# Recognizing a YdhG-like protein with a nanobody

A protein surface that mixes charged, polar and aromatic groups poses a double problem: a binder must cover the nonpolar patches while replacing the hydrogen bonds that water made to the rest. The site studied here, on a YdhG-like domain-containing protein from Oceanobacillus, was such a surface, with lysines, tyrosines and small residues spread over loops, strands and helices.

The target sequence was: MASKLTFETIDEYISQFPNDIQEKLNTLRAIIKDAAPAAQEKISYQMPTFALKGNLIHFAAYKHHIGLYPGASGVAAFEKELAGYKTSKGTVQIPIEEQLPSELIGKIVKFKVDENMNKAEARRKR

The starting nanobody (VHH), 123 residues long, was: QVQLQESGGGLVQAGGSLRVSCAASGRISDDVPMAWFRQAPGKEREFLAAMFPDDIEFYGDSVRGRFTISRDYAKNSVDLQLDGLRPEDTAVYYCAASESDDFFNKAEAYDYWGQGTQVTVSS

Computed backbone of the complex, before any changes:
């Protein structure tokens, strides 16, 4: 598990793990970046985070799974596609030894981009 | 200005349940975390659970599976359901909120605190 108290960058977060986990985390990072090329990388809640007009998605590595945090709307929108994973209201657990579901993750991120863009347009017009 | 008020504490028998609530007297942004801590006499504050934006939940190791954090949008509150209570759960339960998303499970990361609500579990 992560033992560092604070991280400033996703590179710092990832560097704490063994090489095989680093590779998996960098693959996940690339999937998210491909789906949201205009998003900014940051650290929020001491987790890797992508943001575009608000937070899109967070992720973290644990002993037996990758935690993916698209939030409640992301989990709800893809409930059927996520049925094979352990989930909570805003969280998806991907077993650490499984291949990342790249297409599904990309769809979730694009959904969150659209959601954030719509919220930003609503605020601008008000 | 954010002001936090805890409620729902009290005396309960071991094995029982309580629900503590944290009402915010201002608009708490969806972008800031809120958390529950507790402090027993002579001990440091212990992290219990946090509610991040978009209903992302984290739990402390000692309470995983027994306590459930939730957001009540109608009441503008963040609640903690305390199940399977034991005498060692006796403590003052505190609600906290941060102005930023730099939070994790440390008390030092929180800017606003309620005054606390006493939970006492009798054997």
């Amino acid at each position: 598990m992560a033992s560092k108290l604070t991280f400033e960058t996703i590179d710092e977060y990832i560097s704490q793990f063994p090489n095989d986990i680093q590779e998996k985390l960098n693959t996940l990072r690339a999937i998210i970046k491909d789906a949201a090329p205009a998003a900014q990388e940051k650290i929020s809640y001491q987790m890797p985070t992508f943001a575009l007009k608000g937070n899109l998605i967070h992720f973290a590595a644990y002993k037996h799974h990758i935690g993916l945090y698209p939030g409640a709307s992301g989990v709800a929108a893809f409930e059927k596609e996520l049925a094979g994973y352990k989930t909570s209201k805003g969280t998806v657990q991907i077993p650490i030894e499984e291949q990342l579901p790249s297409e599904l993750i990309g769809k979730i991120v694009k959904f969150k981009v659209d959601e954030n863009m719509n919220k930003a347009e609503a605020r601008r017009k008000r | 200005q954010v002001q936090l008020q805890e409620s729902g504490g009290g005396l309960v028998q071991a094995g029982g349940s309580l629900r503590v609530s944290c009402a915010a007297s201002g608009r708490i942004s969806d972008d800031v975390p809120m958390a529950w801590f507790r402090q027993a006499p002579g001990k440091e504050r212990e992290f219990l659970a946090a509610m991040f934006p978009d209903d992302i939940e984290f739990y402390g190791d000692s309470v995983r599976g027994r306590f459930t954090i939730s957001r009540d949008y109608a009441k503008n509150s963040v609640d903690l359901q305390l199940d399977g209570l034991r005498p060692e759960d006796t403590a003052v339960y505190y609600c906290a909120a941060s102005e930023s998303d730099d939070f994790f499970n440390k008390a030092e990361a929180y800017d606003y605190w309620g005054q606390g609500t006493q939970v006492t579990v009798s054997s």

All structures were computed, and every effect on binding is a prediction drawn from them, not a measurement. Residues are numbered sequentially along each chain, without an antibody numbering scheme. Each design was compared with the parent sequence, meaning the best found up to that point. The starting nanobody had no well-defined position on the target.

## 1. Asp54→His

This edit exchanged a carboxylate in the binder's CDR2 for an imidazole ring. With the parent's placement unresolved, Asp54 had no identifiable partner. The edit was predicted to be tolerated, but the nanobody still found no definite position, so little could be learned about this site's preferences.

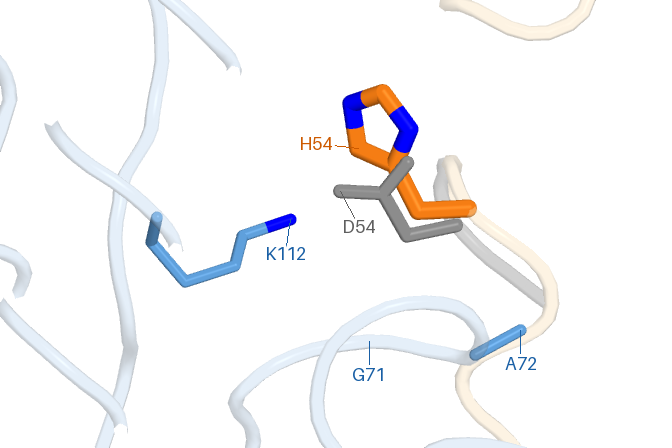
Asp54→His is shown with target Gly71, Ala72 and Lys112, with the old side chain gray, the new one orange and target residues blue. Each close-up shows one of several predicted models, with close polar atoms joined by dashes; a bond that most other predictions lack is treated as absent in the text.

## 2. Asp101→Tyr

In CDR3, a short acidic side chain with no assignable contacts gave way to a large aromatic one. The modelled interface deteriorated, and the edit was dropped. Tyrosine offers more surface to bury, but the complex remained too uncertain to show whether added bulk or lost charge was responsible.

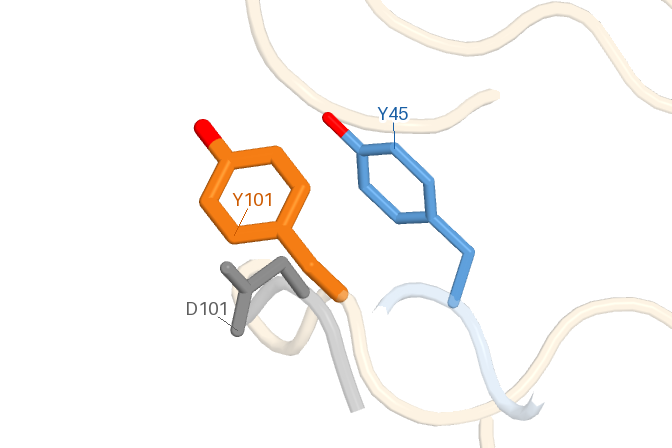
Asp101→Tyr is shown near target Tyr45, with the old binder laid onto the new pose.

## 3. Ile56→Tyr

Ile56, a branched aliphatic residue in CDR2 whose contacts were likewise unresolved, became tyrosine. This was predicted to be damaging, and isoleucine stayed. A longer, flatter side chain with a polar tip might have fitted less well, although no reliable placement emerged to support that inference.

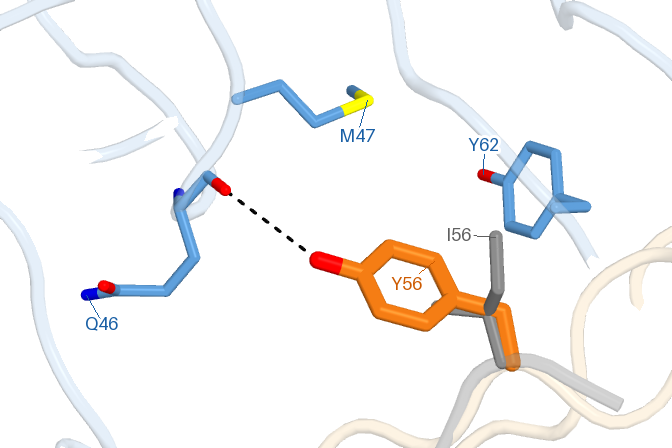
Ile56→Tyr is shown with target Gln46, Met47 and Tyr62, with the old binder laid onto the new pose.

## 4. Phe52→Pro

Proline replaced Phe52 of CDR2, which had no established partner in the parent. The modelled interface deteriorated and the edit was discarded. The nanobody's position remained uncertain. Proline restricts the backbone, lacks an amide hydrogen and reaches only a short distance, any of which could have been a liability beside the existing Pro53.

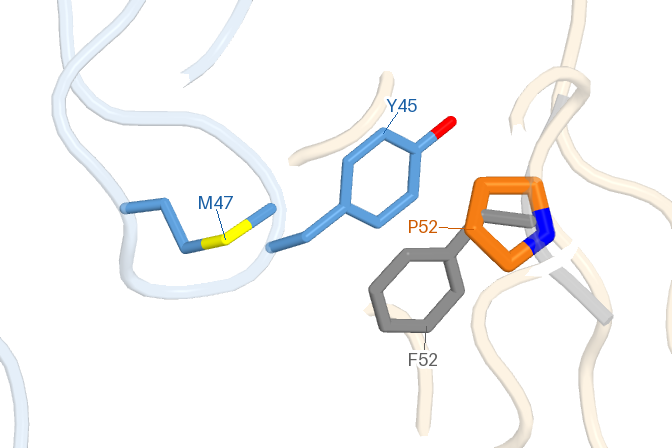
Phe52→Pro is shown with target Tyr45 and Met47.

## 5. Pro53→Asn

The neighbouring Pro53, also without defined contacts, was changed to a more flexible, polar residue. Asparagine was predicted to be damaging, so the starting sequence remained the parent. Proline may have helped to shape CDR2, but this design again lacked a settled interface from which to read a cause.

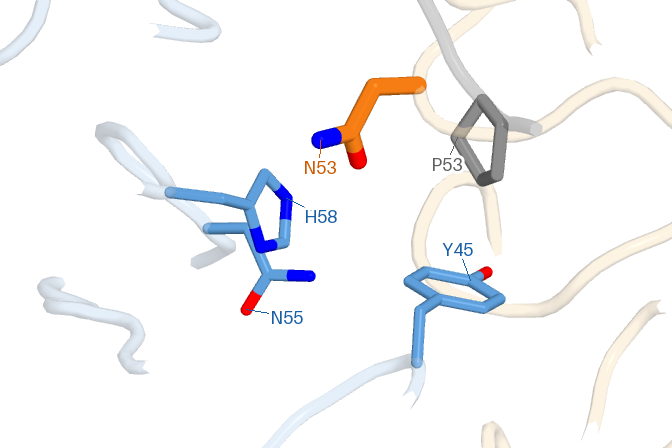
Pro53→Asn is shown with target Tyr45, Asn55 and His58.

## 6. Pro33→Thr

In CDR1, threonine replaced Pro33, for which no target contact could be assigned. The modelled interface improved greatly, and this design became the parent sequence.

The nanobody now took up a defined position, with Thr33 lying against target Tyr45 and hydrogen-bonding to it. Threonine suits a tyrosine partner because it combines a small nonpolar surface with a hydroxyl group. It also restores the backbone amide hydrogen that proline lacks, so the gain may have reflected a change in loop shape as well as the new contact.

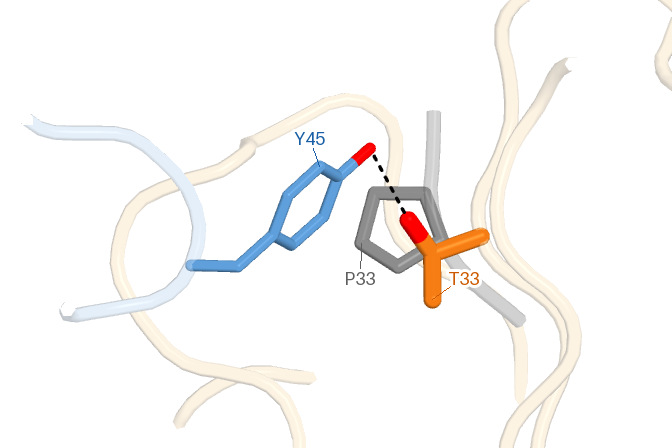
Pro33→Thr is shown with target Tyr45.

## 7. Phe52→Ile

In the new parent, the binder's Phe52 rested against target Tyr45. Replacing its ring with a branched aliphatic group was predicted to be strongly advantageous, and Ile52 was carried forward alongside Thr33.

Isoleucine kept the contact with Tyr45, and the binder's Pro53 now met that tyrosine too. A less bulky side chain probably let CDR2 settle more snugly around it. Smaller size alone seemed insufficient, since proline had fared poorly here, albeit before Thr33 was present. The likelier preference was for a medium-sized hydrophobic group on an ordinary backbone.

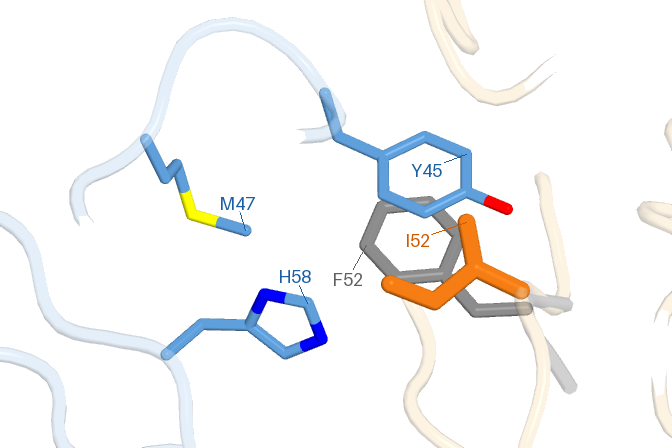
Phe52→Ile is shown with target Tyr45, Met47 and His58.

## 8. Phe104→Pro

Phe104 in CDR3 was another binder residue lying against target Tyr45. With proline in its place, the modelled interface deteriorated, and phenylalanine was retained.

Pro104 still touched the tyrosine, but the hydrogen bond from the binder's Thr33 disappeared. Proline's small ring probably covered Tyr45 less well, and its backbone constraint may have shifted the loop.

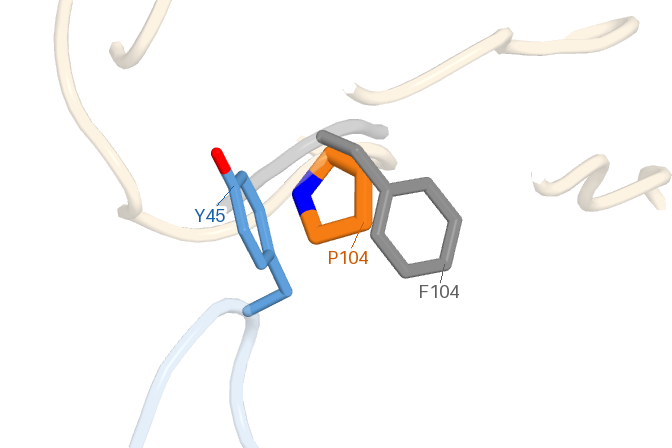
Phe104→Pro is shown with target Tyr45.

## 9. Phe58→Tyr

This edit added a single hydroxyl group to Phe58 of CDR2, whose ring nestled against target Met47 and Tyr69. It was predicted to be severely damaging and was not kept.

Tyr58 left both partners and met target Tyr62 instead. The binder's Phe104 and Asn105 gained a packing contact and a hydrogen bond, respectively, with target Gln46, while Thr33 lost its hydrogen bond to Tyr45. Such scattered changes suggested that the whole nanobody had shifted. The Met47–Tyr69 patch may have offered neither room nor a partner for a hydroxyl, which is costly to bury unpaired.

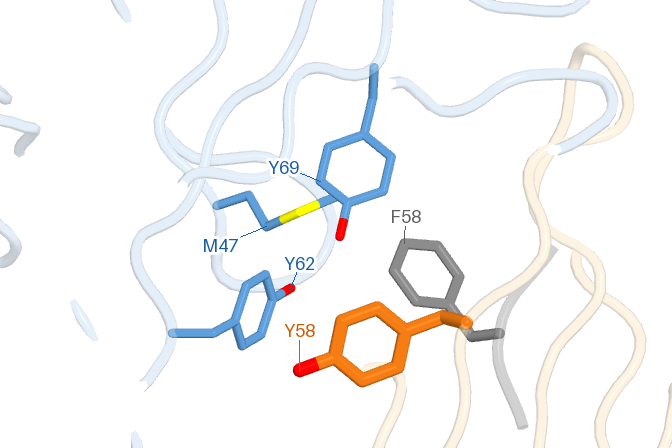
Phe58→Tyr is shown with target Met47, Tyr62 and Tyr69.

## 10. Asp102→Gly

Asp102 in CDR3 only grazed target Tyr45 and Gln46. Removing its side chain left the modelled interface about as good as before, and the parent sequence stood.

Glycine remained in marginal contact with the same residues. Elsewhere, the binder's Thr33 lost its hydrogen bond to Tyr45, and Phe103 parted from target Thr6. These losses carried no evident penalty, a caution against explaining the effects of other edits by the Thr33 hydrogen bond alone.

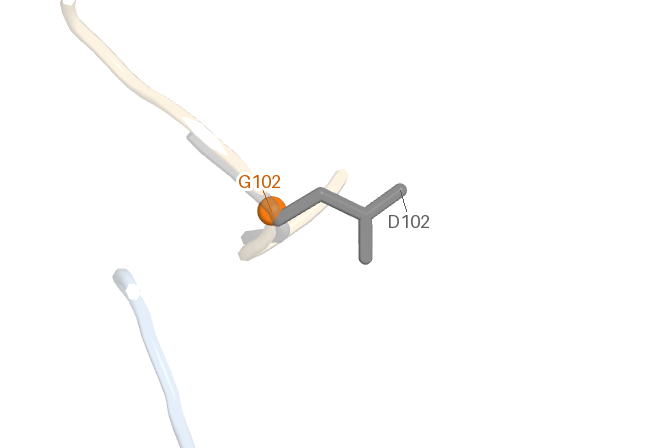
Asp102→Gly is shown, with no target residue near enough to be drawn.

## 11. Val32→Thr

Val32 in CDR1 made no persistent contact with the target. Threonine, similar in shape but with a hydroxyl in place of one methyl, was predicted to be tolerated. It found no lasting partner either, which probably explained why the added polarity mattered so little. Valine remained in the parent.

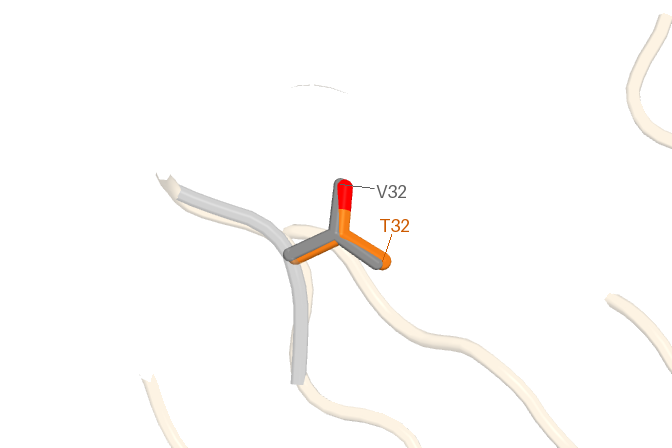
Val32→Thr is shown, with no target residue close enough to appear.

## 12. Glu99→Thr

Glu99 of CDR3, which had no regular partner on the target, was replaced by a shorter, neutral residue. The modelled interface neither improved nor deteriorated appreciably, and the edit was not adopted. Thr99 also stayed clear of the target, suggesting that this negative charge contributed little despite the site's several lysines.

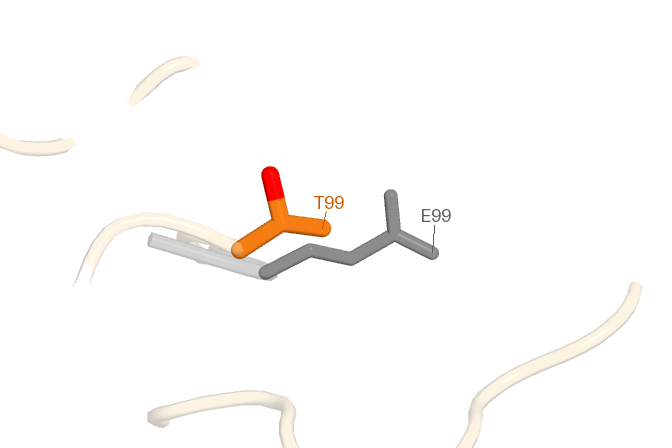
Glu99→Thr is shown, with no target residue within drawing range.

## 13. Ser100→Gly

The binder's Ser100 brushed target Tyr45 from CDR3. Its replacement by glycine was predicted to be tolerated, without a gain that would displace the parent. Gly100 kept the same faint contact, so the serine hydroxyl apparently did little for recognition.

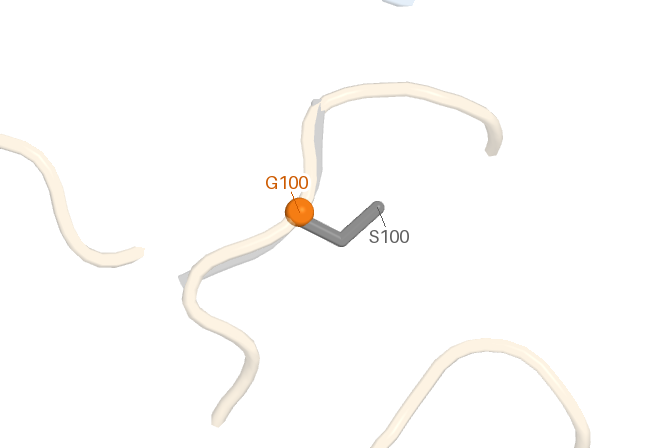
Ser100→Gly is shown, with no target residue near enough to be included.

## 14. Phe103→Tyr

Phe103 in CDR3 lay against target Thr6 and Gln46. Adding a hydroxyl to its ring left the modelled interface at much the same quality, and phenylalanine was kept.

Tyr103 held on to Gln46 and exchanged Thr6 for target Lys4. These polar neighbours probably left the hydroxyl access to water. The same chemical change had been very costly at binder position 58, illustrating how much a substitution depends on its surroundings.

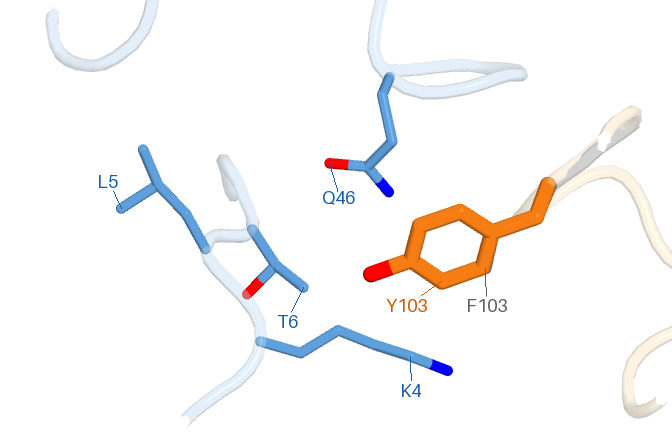
Phe103→Tyr is shown with target Lys4, Leu5, Thr6 and Gln46.

## 15. Ile52→Leu

The binder's Ile52, in contact with target Tyr45, was exchanged for its isomer. Leucine was predicted to be tolerated but offered no clear advantage, so isoleucine stayed.

Leu52 still rested on Tyr45, although Pro53 no longer did. The earlier gain over phenylalanine therefore probably owed more to the size and aliphatic character of residue 52 than to its exact branching or the extra Pro53 contact.

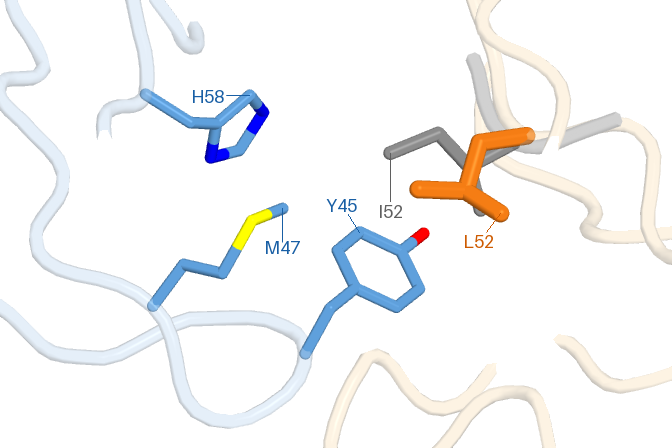
Ile52→Leu is shown with target Tyr45, Met47 and His58.

## The resulting complex

The best design was the seventh, carrying Pro33→Thr and Phe52→Ile. Its modelled interface was confidently defined and greatly improved over the start.

Its sequence was: QVQLQESGGGLVQAGGSLRVSCAASGRISDDVTMAWFRQAPGKEREFLAAMIPDDIEFYGDSVRGRFTISRDYAKNSVDLQLDGLRPEDTAVYYCAASESDDFFNKAEAYDYWGQGTQVTVSS

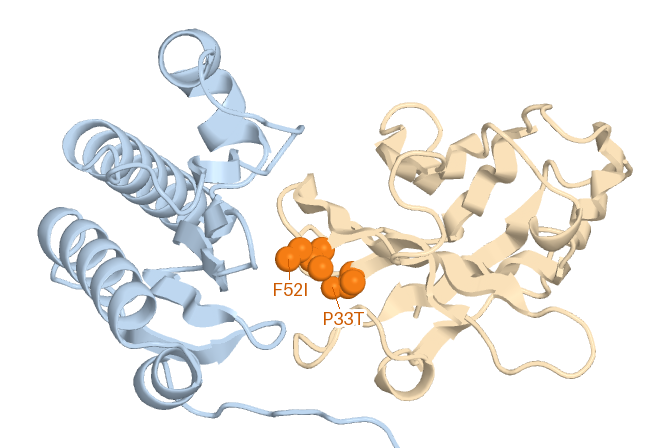
The whole final complex is shown with the target pale blue, the binder pale orange and the side chains that differ from the start as orange spheres.

## What the target asked of a binder

The predictions favored surrounding target Tyr45 with all three CDRs. Binder Thr33 hydrogen-bonded to it, while Ile52, Pro53 and Phe104 supplied nonpolar contact. The preferred chemistry was threonine at 33, a medium-sized aliphatic residue at 52 and an aromatic ring at 104. Binder Asp101 secured the same region through a hydrogen bond to target Ser44 and a backbone-to-backbone bond with Tyr45.

CDR2 extended the interface. Its Phe58 covered target Met47 and Tyr69, and its Ile56 lay against Tyr69, Gly71 and Gly90. Binder Asp54 made a backbone bond with target Ala72, and Asp55 formed a salt bridge with target Lys89, though position 55 was never varied. Binder positions 32, 99, 100, 102 and 103 each accepted the one substitution tried.

The predictions weighed most heavily against tyrosine at binder position 58, proline at 33 and phenylalanine at 52, and also against proline at 104. Proline at 52, asparagine at 53 and tyrosine at 56 or 101 were disfavored too, but only in designs whose placement was uncertain. Overall, the models favored well-fitted side chains around Tyr45 and a wholly nonpolar ring against Met47 and Tyr69.